The starting design was a 94-residue minibinder that lay against the helices of a bacterial four helix bundle protein, touching it through a loop and two strands.

Target sequence: MTELELKERFKKFSIRIIKMVDSMPDTISGRAIGSQVVRSGTSPAANYRAACLGKSEKDFLNKLKMVEEELDETSHWLEVIMETGMLPENRVKPLYTECLELLKIIISSIVSTRKHLDCIK

Starting binder: MPDRPPLPPKVREALERLDARRAEEGKPPLSVLSYEEVLKRSGRSYVLVLEDEETEDHEVVTVPASEIASITKVSEDRLEVRFRSGGSLTFVKV

Folding the sequences together gives this model.
Amino acid sequence: MTELELKERFKKFSIRIIKMVDSMPDTISGRAIGSQVVRSGTSPAANYRAACLGKSEKDFLNKLKMVEEELDETSHWLEVIMETGMLPENRVKPLYTECLELLKIIISSIVSTRKHLDCIK
Amino acid sequence: MPDRPPLPPKVREALERLDARRAEEGKPPLSVLSYEEVLKRSGRSYVLVLEDEETEDHEVVTVPASEIASITKVSEDRLEVRFRSGGSLTFVKV
Repeated sequence: MTELELKERFKKFSIRIIKMVDSMPDTISGRAIGSQVVRSGTSPAANYRAACLGKSEKDFLNKLKMVEEELDETSHWLEVIMETGMLPENRVKPLYTECLELLKIIISSIVSTRKHLDCIK
Repeated sequence: MPDRPPLPPKVREALERLDARRAEEGKPPLSVLSYEEVLKRSGRSYVLVLEDEETEDHEVVTVPASEIASITKVSEDRLEVRFRSGGSLTFVKV
């Protein structure tokens, strides 16, 4: 998968997160969780783009670790949304599945980048 | 071919991909996986990193937490992941 393809995939993921949040209940908890998941779910796209523009491979690795943390947090909020019943599981589960696929891709990229940095030393 | 312990399908398929790439280099199937950071929990799943230090290759696989029976540090340099399917993987710190 190319960097361009992954940027596009993260952008689409961000849009799906935003659309999900717009359909969350207008309650104290719905607004609070919606605020958290929209931030954590859209930041990966921005941080991955920044990683691709970075000046060094160490900066790239640091940005990828930020993306990993954000995807992990997003996966947590998506589970909470499903387990509380704020949205039907069948509406949220496809987005949760994509979140985990993106996380898998990012972890693989972190492993590869770390190994390359160790080789240069 | 010897009977492999029953592993979750996604884990088995990931090992098969690693073994296929090893075979392209004339190497036998993996018998031991390296251990740096094996498994990370994310939500209701674990993300398992399968590393082959000989080829500098890896696979990353997602496993539902419900499919893992135990994660045991067997010794200072060994970790065992047992699956509810009955199979297990052993990782060695390198």

In the binder's loop, K40 formed a salt bridge with target E68, S42 hydrogen-bonded to target S75, and R44 paired with target E79 while making backbone hydrogen bonds with E79 and Y96. On the strands, V47 rested on target I107, V60 covered target K104, I107 and S108, and H58 hydrogen-bonded to target S108 beside V111. All structures and binding effects described here were computed, not measured.

The first mutant, K40E with G43K, was predicted to weaken binding. It could not be placed reliably on the target. K40E put a negative charge where lysine had paired with target E68, so repulsion was a likely cause, although the lysine replacing G43 may also have contributed.

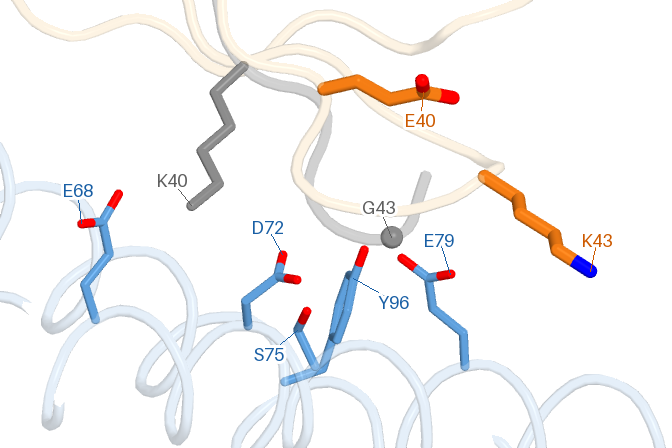
K40E and G43K near target E68, D72, S75, E79 and Y96, with old side chains gray, new ones orange and target residues blue. The close-ups each come from a single predicted structure, whose polar contacts are dashed; a bond that most other predictions lack is treated as absent in the text.

With K10E and E56D, the modelled interface improved greatly, and this mutant became the working design. Binder position 10, in the first helix, had no consistent target contact before or after, and position 56, on the second strand, only grazed target K115 in either form. The contacts did not explain the gain.

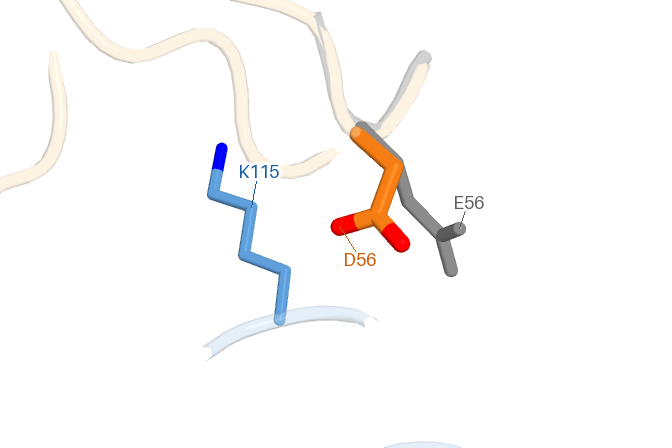
E56D beside target K115.

The predicted effect of S42M with G43H was negative. Methionine packed against target L100 and L103, and histidine against target E79, but the hydrogen bonds from S42 to target D72 and S75 disappeared. The added packing may not have repaid the loss of polar contacts.

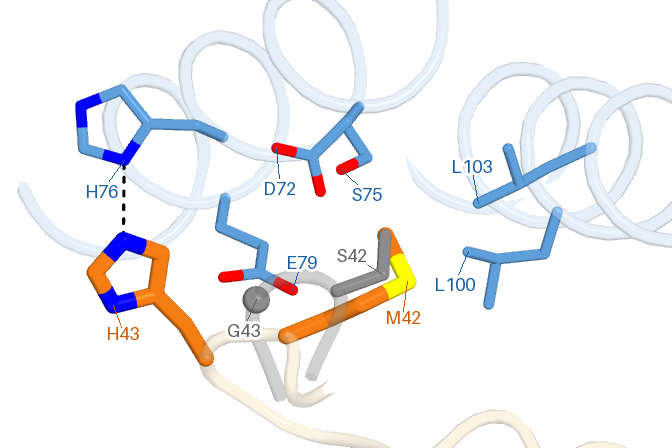
S42M and G43H among target D72, S75, H76, E79, L100 and L103.

E25A with G43P was predicted to be severely damaging. Binder position 25 stayed clear of the target, and proline only brushed target E79. However, the neighboring S42 lost its hydrogen bond to target S75, and R44 its backbone bond to E79. Glycine allows backbone angles that other residues, especially proline, resist, so the loop may have depended on that freedom.

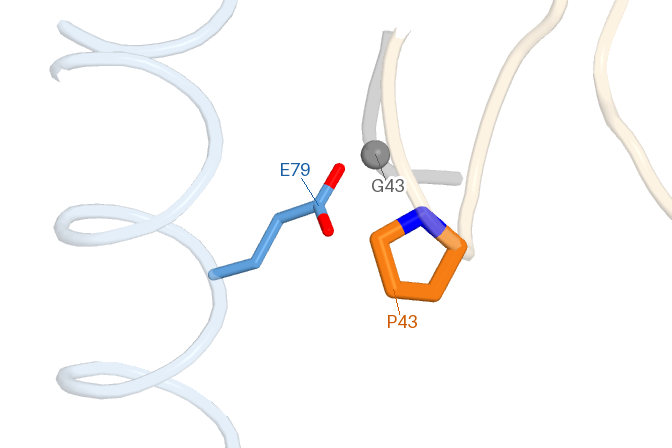
G43P next to target E79.

The modelled interface deteriorated when E36K and R44E reversed two loop charges. E36 had formed a salt bridge with target R114, and R44 with target E83, and both were lost. E44 kept the backbone hydrogen bond to target E79 but brought its own negative charge close to that glutamate, probably a poor match.

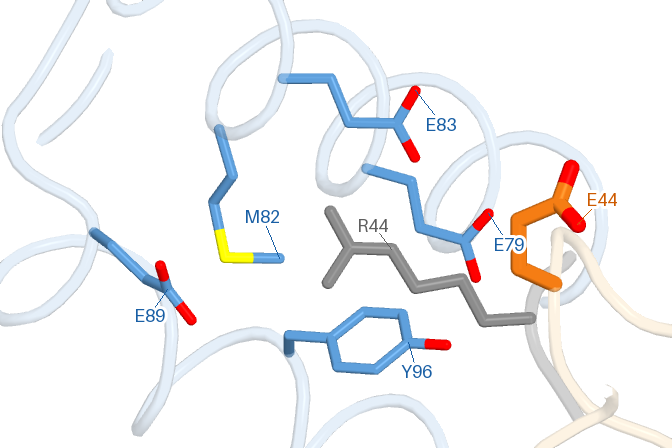
R44E with target E79, M82, E83, E89 and Y96.

E37D with S45D was predicted to strengthen binding substantially, and the working design took on both replacements. The shorter D37 formed a salt bridge with target R114, where glutamate had made no lasting contact. On the first strand, S45 had hardly reached the target, whereas D45 hydrogen-bonded to target Y96 and packed against Y96 and L100. Binder R41 also engaged target D72, S75 and E79, while S42 let go of S75. The gain could not be assigned to either replacement alone.

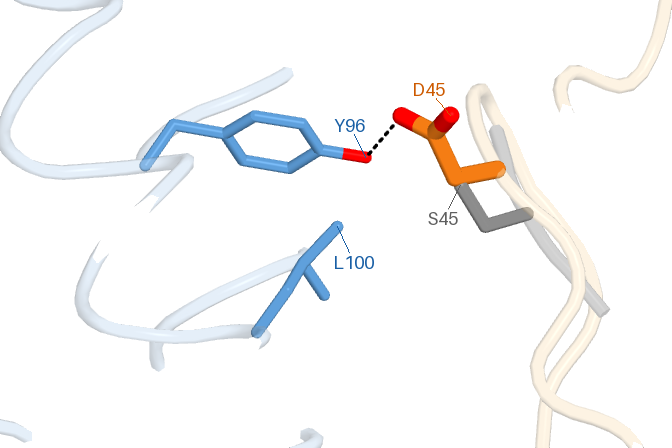
S45D beside target Y96 and L100.

For K40Y with V47M, the predicted effect was strongly negative. Methionine packed against target L100, L103, K104 and I107, where valine had made only light contact. Tyrosine, however, gave up the lysine's hold on target E68 and I107, and R41 lost its polar contacts. Those losses in the loop apparently outweighed the fuller packing.

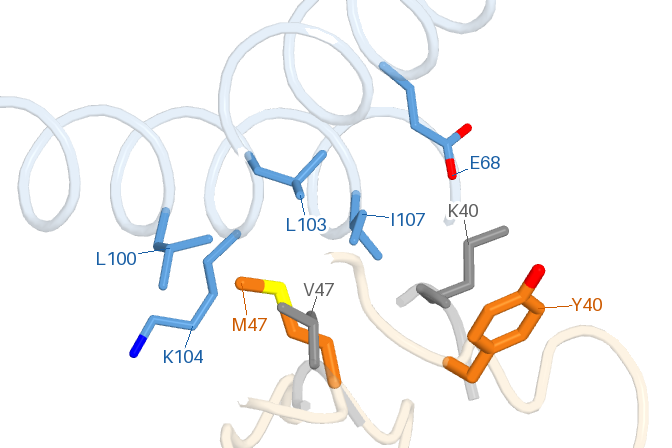
V47M and K40Y with target E68, L100, L103, K104 and I107.

Combining D37N and V49F was predicted to weaken binding sharply. No dependable bound arrangement emerged. Asparagine lacked the charge that had paired D37 with target R114, and phenylalanine added a large ring where V49 had skimmed target I107 and V111. Either could have been responsible.

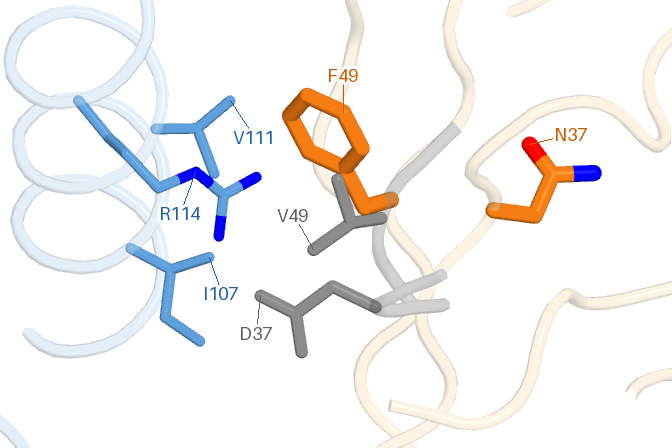
V49F and D37N near target I107, V111 and R114.

D37W with V47L made the modelled interface deteriorate markedly. Leucine packed against target L103, K104 and I107, but tryptophan found no stable partner in place of the salt bridge to target R114, and R41 lost its bonds to target D72 and S75. Again, a larger residue at binder position 47 came with a loss of polar contacts in the loop.

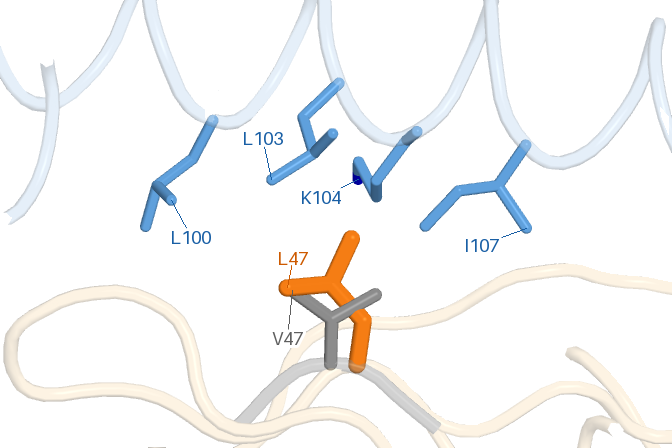
V47L against target L100, L103, K104 and I107.

The mutant carrying V49L and H58Q was predicted to be very damaging. Its position on the target was uncertain. H58 had hydrogen-bonded to both the side chain and backbone of target S108 while packing on V111, a combination that flexible glutamine might not reproduce. Leucine may also have crowded target I107 and V111.

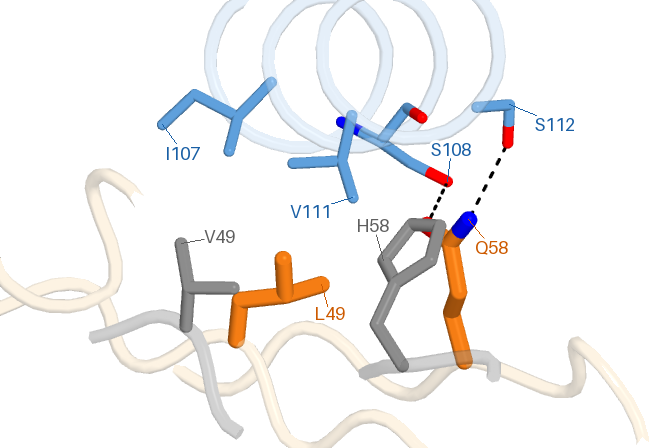
H58Q and V49L with target I107, S108, V111 and S112.

R41Q together with V49F had a large negative predicted effect. This mutant also lacked a credible binding mode. Glutamine could not replace the arginine's salt bridges to target D72 and E79. Since V49F had now accompanied this result with different partners, bulk at binder position 49 was also suspect.

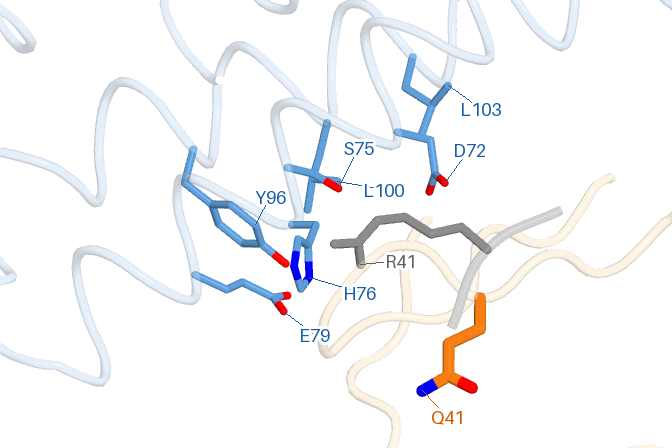
R41Q among target D72, S75, H76, E79, Y96, L100 and L103.

R41E with D45E was predicted to weaken binding. E41 only grazed target D72, abandoning the arginine's bonds to D72, S75 and E79, as might be expected of an acid facing acids. E45 still packed on target Y96 and L100 but no longer hydrogen-bonded to Y96, suggesting that the shorter aspartate fitted better.

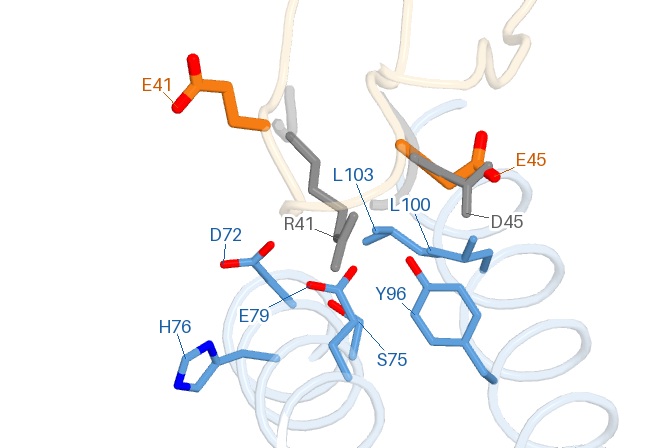
R41E and D45E with target D72, S75, H76, E79, Y96, L100 and L103.

After D56Y and V60D, the modelled interface deteriorated severely. The binder could no longer be docked with confidence. V60 had lain on target K104, I107 and S108, and burying a charge against the isoleucine would probably be costly. A contribution from the tyrosine near target K115 could not be excluded.

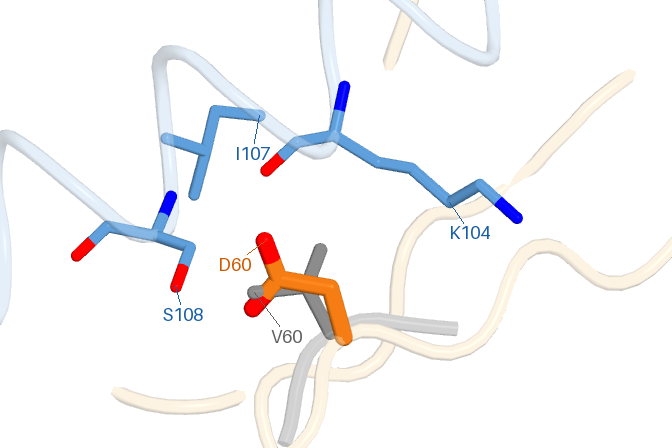
V60D, overlaid on the earlier design's pose, with target K104, I107 and S108.

D56E with T62V was predicted to be highly damaging, although both replacements were conservative. Binder position 56 still just brushed target K115, while V62 kept the threonine's contact with target K104 but lost that with L100. Farther away, K40 released target E68 and I107, and D45 lost its backbone bond to target Y96, hinting at a shift of the whole binder.

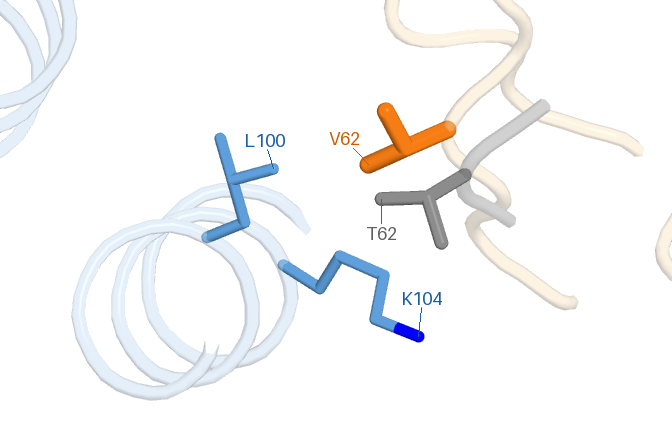
T62V beside target L100 and K104.

Y35K with E51Q was predicted to be advantageous, and both replacements entered the working design. Loop position 35 made no persistent target contact in either form. On the first strand, Q51 gave up the glutamate's salt bridges to target R114 and K115 and only grazed V111 and K115. An unfavorable approach of binder R44 to target K93 disappeared, but the contacts offered no clear explanation.

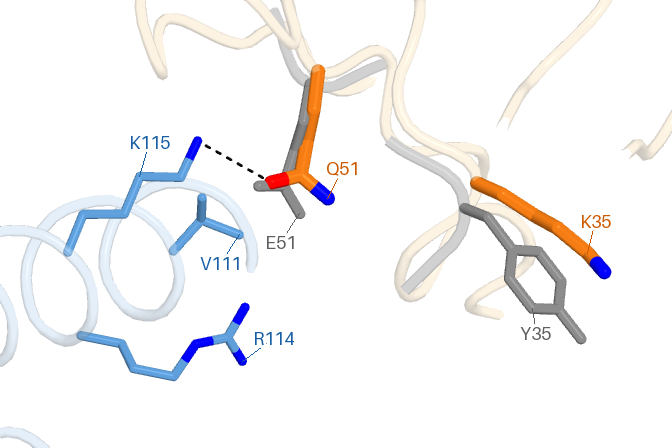
E51Q and Y35K with target V111, R114 and K115.

The predicted effect of E36D with R41N was negative. Binder position 36 had no regular partner before or after. N41 kept a hydrogen bond to target S75 but lost the arginine's salt bridge to E79, hydrogen bond to Y96 and packing on L100 and L103. Binder D45 also lost its backbone bond to Y96. Asparagine probably lacked the reach and charge for this site.

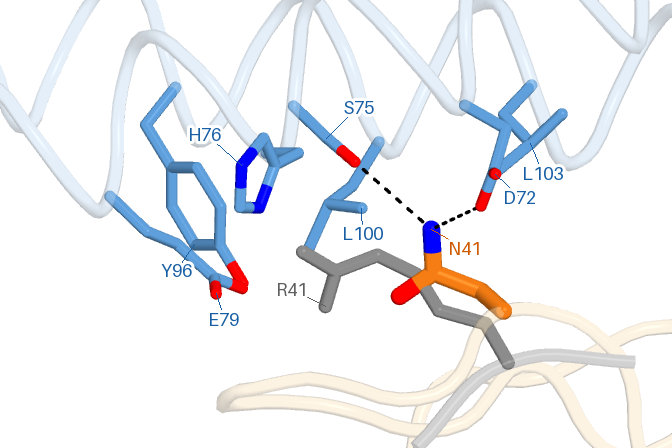
R41N among target D72, S75, H76, E79, Y96, L100 and L103.

The best design overall carried K10E, Y35K, E37D, S45D, E51Q and E56D, and was predicted to bind far better than the starting design.

Final binder: MPDRPPLPPEVREALERLDARRAEEGKPPLSVLSKEDVLKRSGRDYVLVLQDEETDDHEVVTVPASEIASITKVSEDRLEVRFRSGGSLTFVKV

Its interface was modelled with confidence. In this model, binder E10 formed a salt bridge with target K104 and D56 made a backbone hydrogen bond with target K115, neither of which was evident when those replacements were introduced.

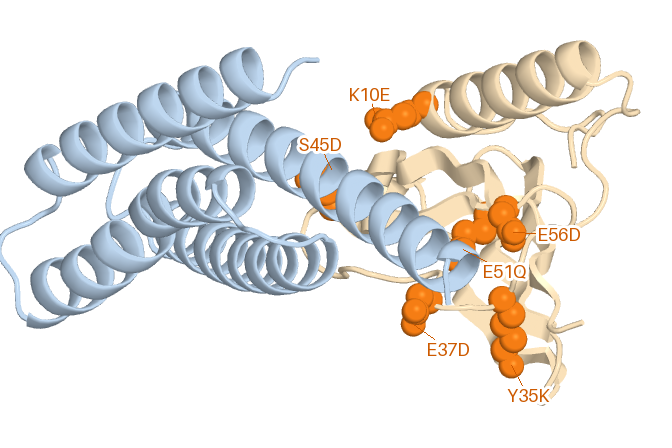
The final complex, with the target pale blue, the binder pale orange and side chains that differ from the start as orange spheres.

Because replacements came in pairs, the preferences at single positions remained inferences. The predictions favored a binder loop that complemented the target's charges: K40 for target E68, arginines at 41 and 44 for the acidic surface around E79, and D37 for R114, with glycine kept at 43. On the strands, they favored a short aspartate at 45 bonding to target Y96, H58 bonding to S108, V60 covering I107, T62 against L100 and K104, and aspartate at 56 near K115. They disfavored acids at binder positions 40, 41, 44 and 60, loss of the charge at 37 or 41, and larger side chains at 47 and 49. Extra hydrophobic packing was not rewarded when it came with a loss of the loop's polar contacts.